# Mutating a nanobody against a Haloterrigena DUF7344 protein

The target is a DUF7344 domain-containing protein from Haloterrigena.

Target sequence: MTGEPPIDGVGSGPYLDEFFAALANYRRRCVLHYLRAEGRASLGGIARQIAAWERAYRSDIGSAELLDRIEIELFHIHLPRLREVSLVGYDRQTSLVIYRDPPDIVKAILDLCTSRDIPS

Starting nanobody, numbered sequentially: DVQLVESGGGLVHPGGSLRLSCAASGRTQSTNYAGWFRQAPGKDREFVAAIRTEDGISYYADSVQGRFTISRDNDKNSVYLQMNSLKPEDTAVYYCAARERRKGPDDNGFEEYWGRGTQVTVSS

A model of the two together, with the target as the first chain:
Amino acid sequence: MTGEPPIDGVGSGPYLDEFFAALANYRRRCVLHYLRAEGRASLGGIARQIAAWERAYRSDIGSAELLDRIEIELFHIHLPRLREVSLVGYDRQTSLVIYRDPPDIVKAILDLCTSRDIPS
Amino acid sequence: DVQLVESGGGLVHPGGSLRLSCAASGRTQSTNYAGWFRQAPGKDREFVAAIRTEDGISYYADSVQGRFTISRDNDKNSVYLQMNSLKPEDTAVYYCAARERRKGPDDNGFEEYWGRGTQVTVSS
Repeated sequence: MTGEPPIDGVGSGPYLDEFFAALANYRRRCVLHYLRAEGRASLGGIARQIAAWERAYRSDIGSAELLDRIEIELFHIHLPRLREVSLVGYDRQTSLVIYRDPPDIVKAILDLCTSRDIPS
Repeated sequence: DVQLVESGGGLVHPGGSLRLSCAASGRTQSTNYAGWFRQAPGKDREFVAAIRTEDGISYYADSVQGRFTISRDNDKNSVYLQMNSLKPEDTAVYYCAARERRKGPDDNGFEEYWGRGTQVTVSS
């Protein structure tokens, strides 16, 4: 990323590549689905929701250790990835992850993915 | 501040073994876990293994389950990754990481710490 704002409209191809890369992971999309509804949440709250969604899709997942794995991956991999593209922020005062209102293209992608990502 | 230093990387043939060590120094208020991550060229960093400080329960990525073992020596403030049955796909820079509570009365968050990494290369 050059640090310059994107070209008017959708932006350049490398700009879009950053968003697609950030969204090319189930748990990262789940962070955004949850925060889109909640506005802000703790790491633990996000992890619990992701664990619940994963258990609904994979009935063979029942280990208590799943939650800890999700928390570790969120903290070291997924939240930093989402922060790099300004889709989430972190409030040091409250230790909460904050939803950043994303570009329309990201919202459209999340809308298309919802029925596949979130059990109903 | 916490410093993490990895060691034990190197070049091995497929099927071989290596043991990585991660030595921690500095004082902390608390930790939840210590872990290993890896990054191959052109790929995203990925989780490998972690060990929970409280009770020693270990977690592994599916790709290494049954081949790698994480362990902790609290007296030496060290974490180890025993890697057996190594495959070319395990080639990566391996990073030790931990999450520590921040020091200070007004700081109630966590701080992440990473080592500089150690290269593991599995090649014939």

All structures and effects on binding described here were predicted by computation, not measured.

## Round 1: A50L and A97Q

The binder's A50 (CDR2) and A97 (CDR3) grazed target I72 and H76, respectively. Enlarging both ranked far worse than the starting design, the initial reference. No reliable pose emerged; crowding is plausible, but neither mutation can be singled out.

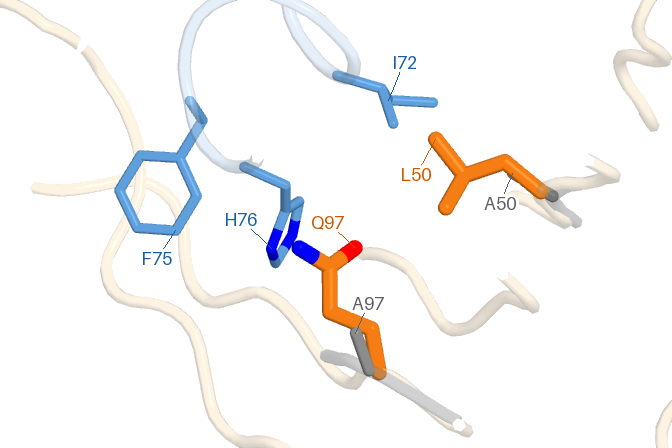
A50L and A97Q overlaid on the earlier pose near target I72, F75 and H76, with old side chains gray, new ones orange and target residues blue. Only one of the repeated predictions is pictured each time, with dashes for its possible hydrogen bonds; a bond that most other predictions lack is treated as absent in the text.

## Round 2: E112S

E112, in the binder's CDR3, lay against target F75. With serine the design ranked far better and became the reference. S112 packed against and hydrogen-bonded to target H76, while binder E111 gained a salt bridge to target R83 and a like-charge approach between binder R102 and target R92 disappeared. A small, neutral hydroxyl probably suited this aromatic patch better than a carboxylate.

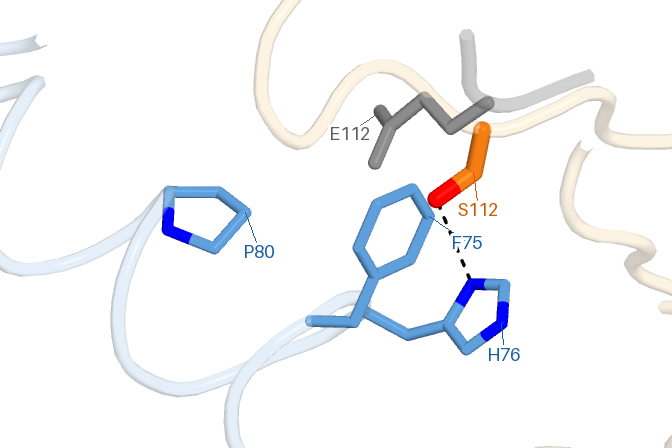
E112S with target F75, H76 and P80.

## Round 3: Y33D

In CDR1, binder Y33 packed against target I72 and H76 and hydrogen-bonded to the histidine. Aspartate ranked better and was carried forward. It kept a hydrogen bond to H76, binder A50 settled against I72, and binder R99 formed a salt bridge with target E71. Some packing by binder F37 and F110 was lost, but the shorter side chain may have let its neighbours seat more favorably.

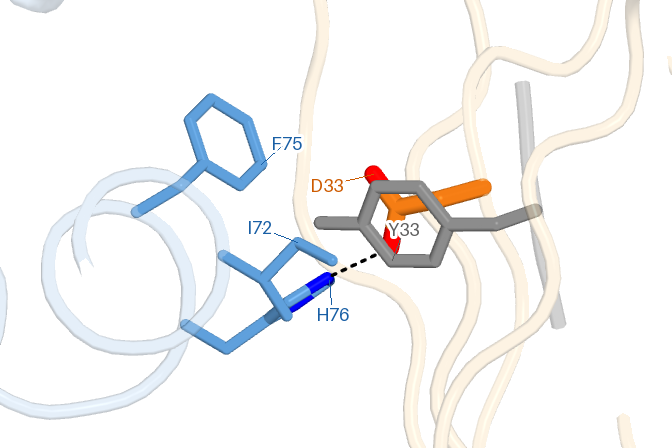
Y33D with target I72, F75 and H76.

## Round 4: N108P

The binder's N108, in CDR3, only brushed target R92 and Q93. Proline ranked worse than the reference. It skimmed target Y90 and S95 instead, and three binder residues lost their partners: D33 its bond to H76, R99 its bridge to E71, and F110 its packing on F75. Proline's restricted backbone may have redirected the loop.

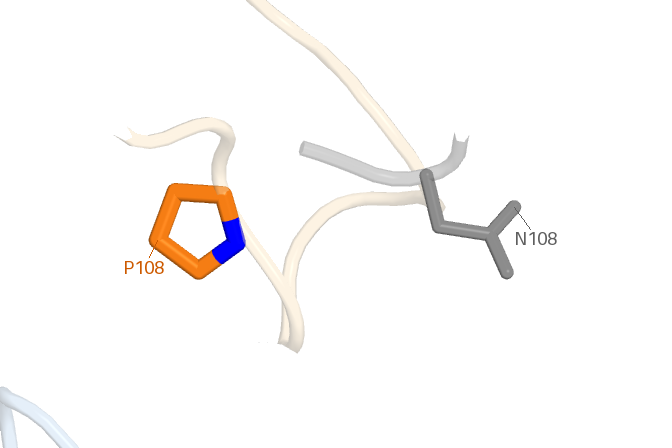
N108P, with the old binder overlaid on the new pose and no target residue near enough to draw.

## Round 5: N108P and F110S

The same proline was paired with serine at binder F110, whose ring rested on target F75. This also ranked worse. P108 reached target L43 and S110 still touched F75, but the D33 hydrogen bond, the R99 salt bridge and A50's packing on target I72 disappeared. The new loop contact apparently did not compensate.

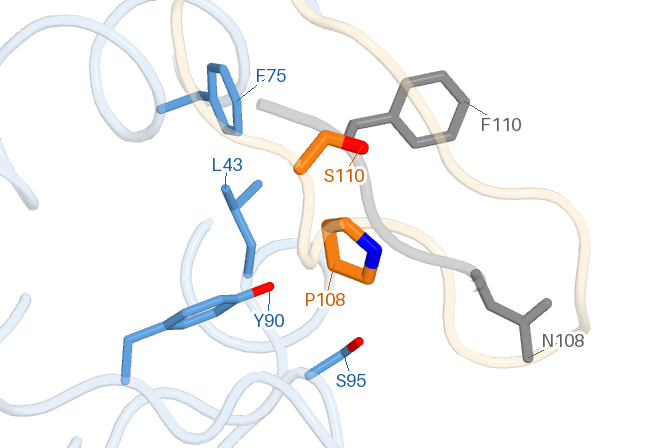
N108P and F110S near target L43, F75 and Y90, with the old binder overlaid on the new pose.

## Round 6: G109Y

Binder G109, in CDR3, made only glancing contact with target R92. Tyrosine here ranked far worse, and no dependable pose was found. The loop may need glycine's small size or backbone freedom.

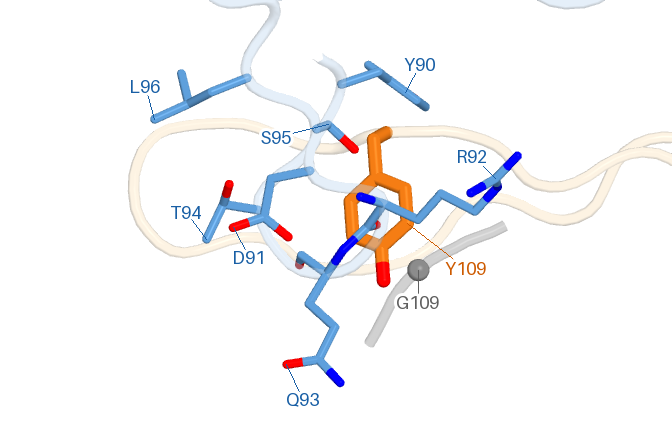
G109Y overlaid on the earlier pose beside target Y90, R92 and S95.

## Round 7: D33N

Binder D33, hydrogen-bonded to target H76, was replaced by its neutral amide counterpart. The ranking worsened. N33 scarcely reached H76 and the binder's R99 lost target E71, although F110 gained packing on target L79, P80 and R83. Since the two side chains are nearly the same size, the carboxylate itself seemed to matter.

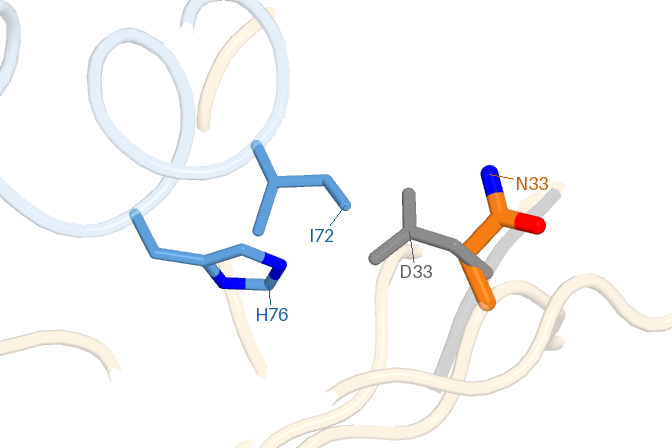
D33N with target I72 and H76.

## Round 8: D107T and F110S

In the binder's CDR3, D107 had no stable target partner, while F110 lay on target F75. The double mutant ranked worse. T107 merely brushed target Y90 and R92, S110 had no lasting contact, and the D33 and R99 links to target H76 and E71 broke. Losing the ring may have loosened the loop, though threonine could have contributed.

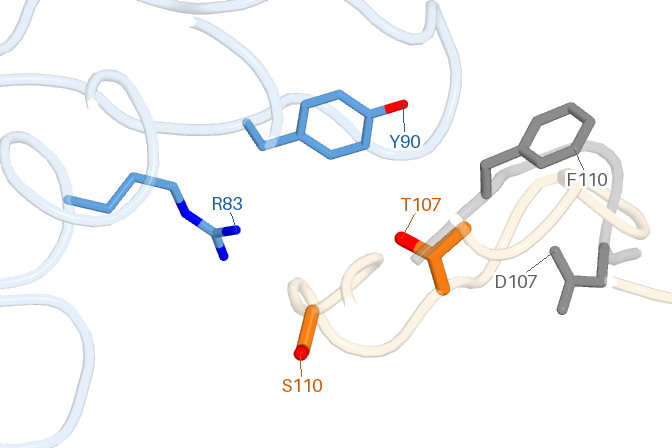
D107T and F110S near target R83 and Y90, with the old binder overlaid on the new pose.

## Round 9: F110Q

Binder F110, the partner of target F75, was now mutated alone. Glutamine ranked worse. It still packed on F75, yet the D33 hydrogen bond and R99 salt bridge were lost. A flexible polar chain probably supported the interface less well than an aromatic ring.

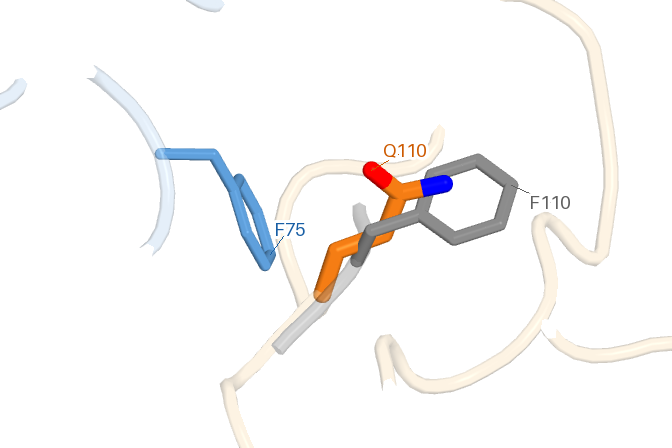
F110Q with target F75.

## Round 10: D33Y and G109N

Binder D33, bonded to target H76, reverted to tyrosine, while G109, at the edge of target R92, became asparagine. The pair ranked worse. Y33 recovered its original contacts, N109 grazed target F75, and binder N108 and F110 found packing in the target's Y90–S95 region. However, A50's packing, R99's salt bridge and S112's hydrogen bond were lost. The reversion undid an earlier gain, so asparagine's share was unclear.

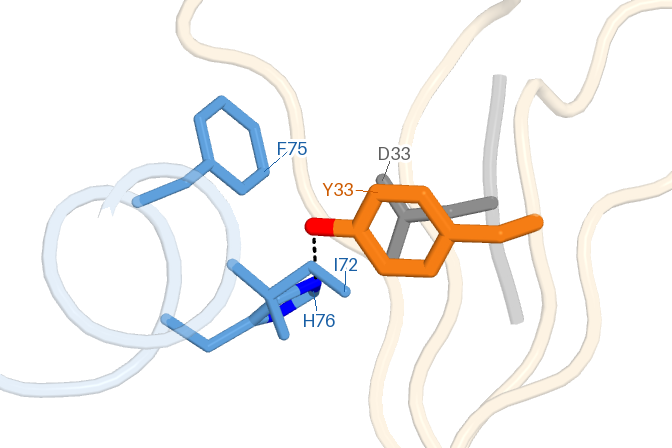
D33Y with target I72, F75 and H76.

## Round 11: Y59N and S112I

Binder Y59, in CDR2, lay across target E65, D68, R69 and I72 and hydrogen-bonded to D68; binder S112 bonded to target H76. Replacing both ranked far worse and left no credible pose. Asparagine cannot match tyrosine's surface and isoleucine has no hydroxyl, so either could have been responsible.

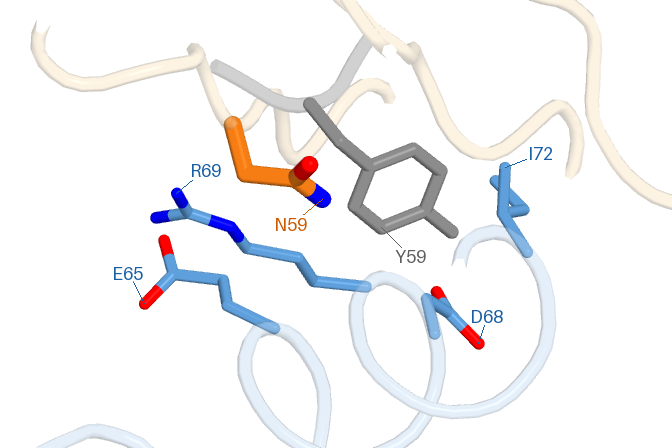
Y59N with target E65, D68, R69 and I72.

## Round 12: A50R

The binder's A50 sat against target I72. The arginine variant ranked far worse. R50 kept that contact and formed a salt bridge with target D68, but binder Y59 lost its bond to D68 and its packing on R69, and D33 lost its bond to H76. The long side chain seemed to win its ion pair by displacing established contacts.

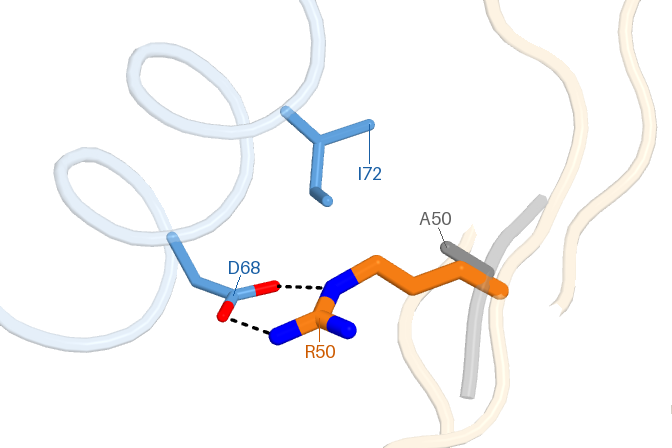
A50R with target D68 and I72.

## Round 13: G109V

Valine replaced binder G109, which had barely reached target R92. The result ranked far worse. V109 packed on target Y90, but binder D33 lost its bond to target H76. Together with the other mutations here, this suggested that the loop tolerates a side chain poorly at this position.

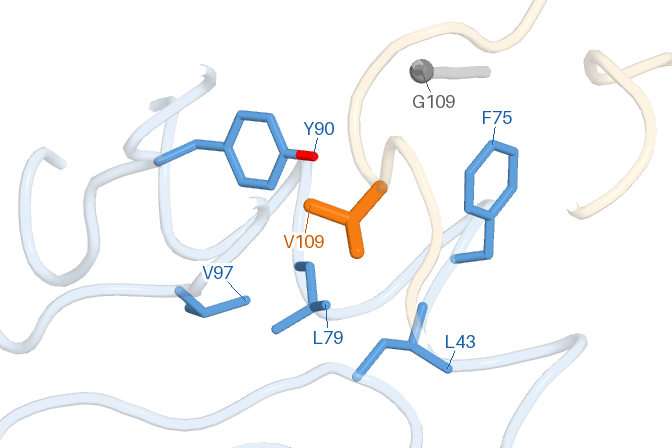
G109V near target F75, L79 and Y90, with the old binder overlaid on the new pose.

## Round 14: D107L and E111K

Binder D107 had no persistent contact, whereas E111, in the reference, formed a salt bridge with target R92. Mutating both ranked worse. L107 found no partner, K111 only skimmed target F75, and the D33, A50 and R99 interactions with target H76, I72 and E71 were lost despite extra F110 packing. Charge reversal beside an arginine was a likely cause, though not tested alone.

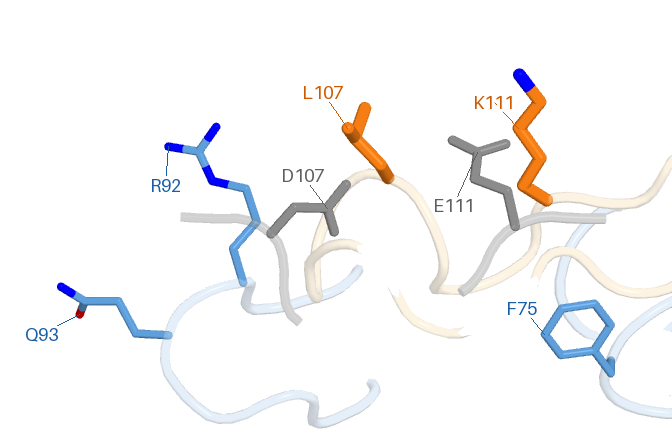
E111K and D107L with target F75, R92 and Q93.

## Round 15: R102L and F110S

In CDR3, binder R102 lightly touched target R92, and F110 packed on target F75. This combination ranked worse too. L102 made no steady contact, S110 stayed on F75, and binder R99 lost its bridge to target E71. That fitted the other F110 replacements and left leucine's own effect unresolved.

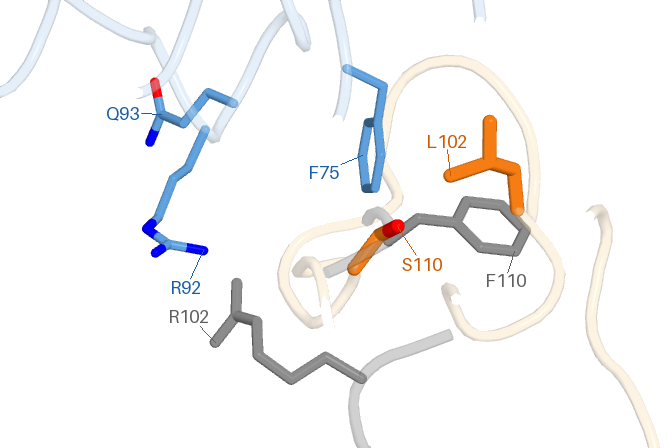
F110S and R102L with target F75, R92 and Q93.

## Round 16: R52K and E100V

Binder R52, in CDR2, formed a salt bridge with target D68, while E100, in CDR3, had no regular target contact. The pair ranked better, and both mutations entered the reference. K52 preserved the bridge and added packing on target I72; V100 still had no partner. Lysine's slimmer tip may have fitted better, but an indirect effect of valine was also possible.

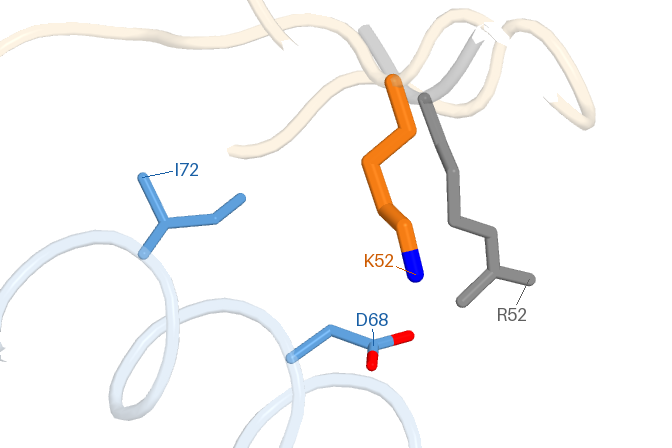
R52K with target D68 and I72.

## Round 17: R102Y and S112M

Binder R102 now packed against target R92 despite their like charges, and S112 hydrogen-bonded to target H76. The double mutant ranked far worse, with no trustworthy pose. As in round 11, a larger hydrophobic residue had replaced the serine, which made position 112 a suspect without clearing the tyrosine.

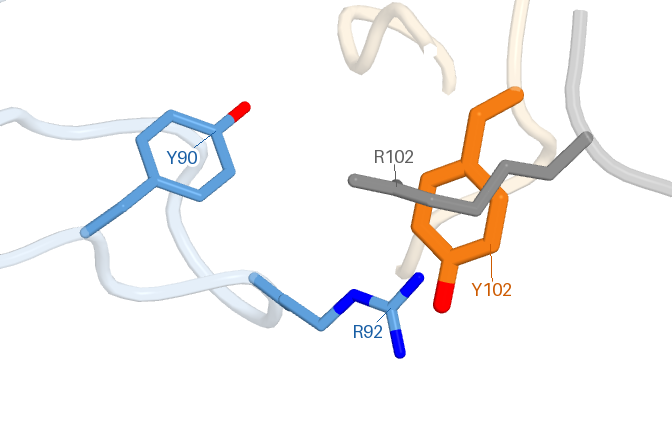
R102Y overlaid on the earlier pose near target Y90 and R92.

## The final design and what the target favors

The best design came from round 16 and carried Y33D, R52K, E100V and E112S. It ranked far better than the start, with a confidently predicted interface.

Final sequence: DVQLVESGGGLVHPGGSLRLSCAASGRTQSTNDAGWFRQAPGKDREFVAAIKTEDGISYYADSVQGRFTISRDNDKNSVYLQMNSLKPEDTAVYYCAARVRRKGPDDNGFESYWGRGTQVTVSS

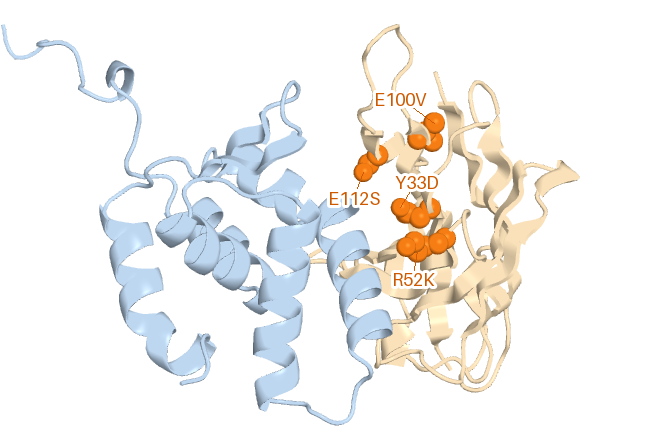
The final complex, with the target pale blue, the binder pale orange and side chains that differ from the start as orange spheres.

The predictions favored a binder covering the target's helical surface from E65 to I77. At target H76, they preferred short hydrogen-bonding side chains: aspartate at binder position 33 and serine at 112, the largest gain from a single mutation. Target I72 was met by the small A50, the aromatic Y59 and K52, and target F75 by F110's ring. Framework F37, F47 and W114, never mutated, packed along the same helix.

Complementary charges surrounded this core in the model, pairing binder K52 with target D68, R99 with E71, E111 with R92, D44 with R28 and R81, and D62 with R58 and R69.

The predictions argued against bulk at binder position 50, proline at 108, and replacing G109 or F110. Hydrophobic residues at 112, loss of Y59 and charge reversal at 111 also fared poorly, though only in paired mutations. New contacts did not pay when they came at the cost of the D33–H76 hydrogen bond or the R99–E71 salt bridge.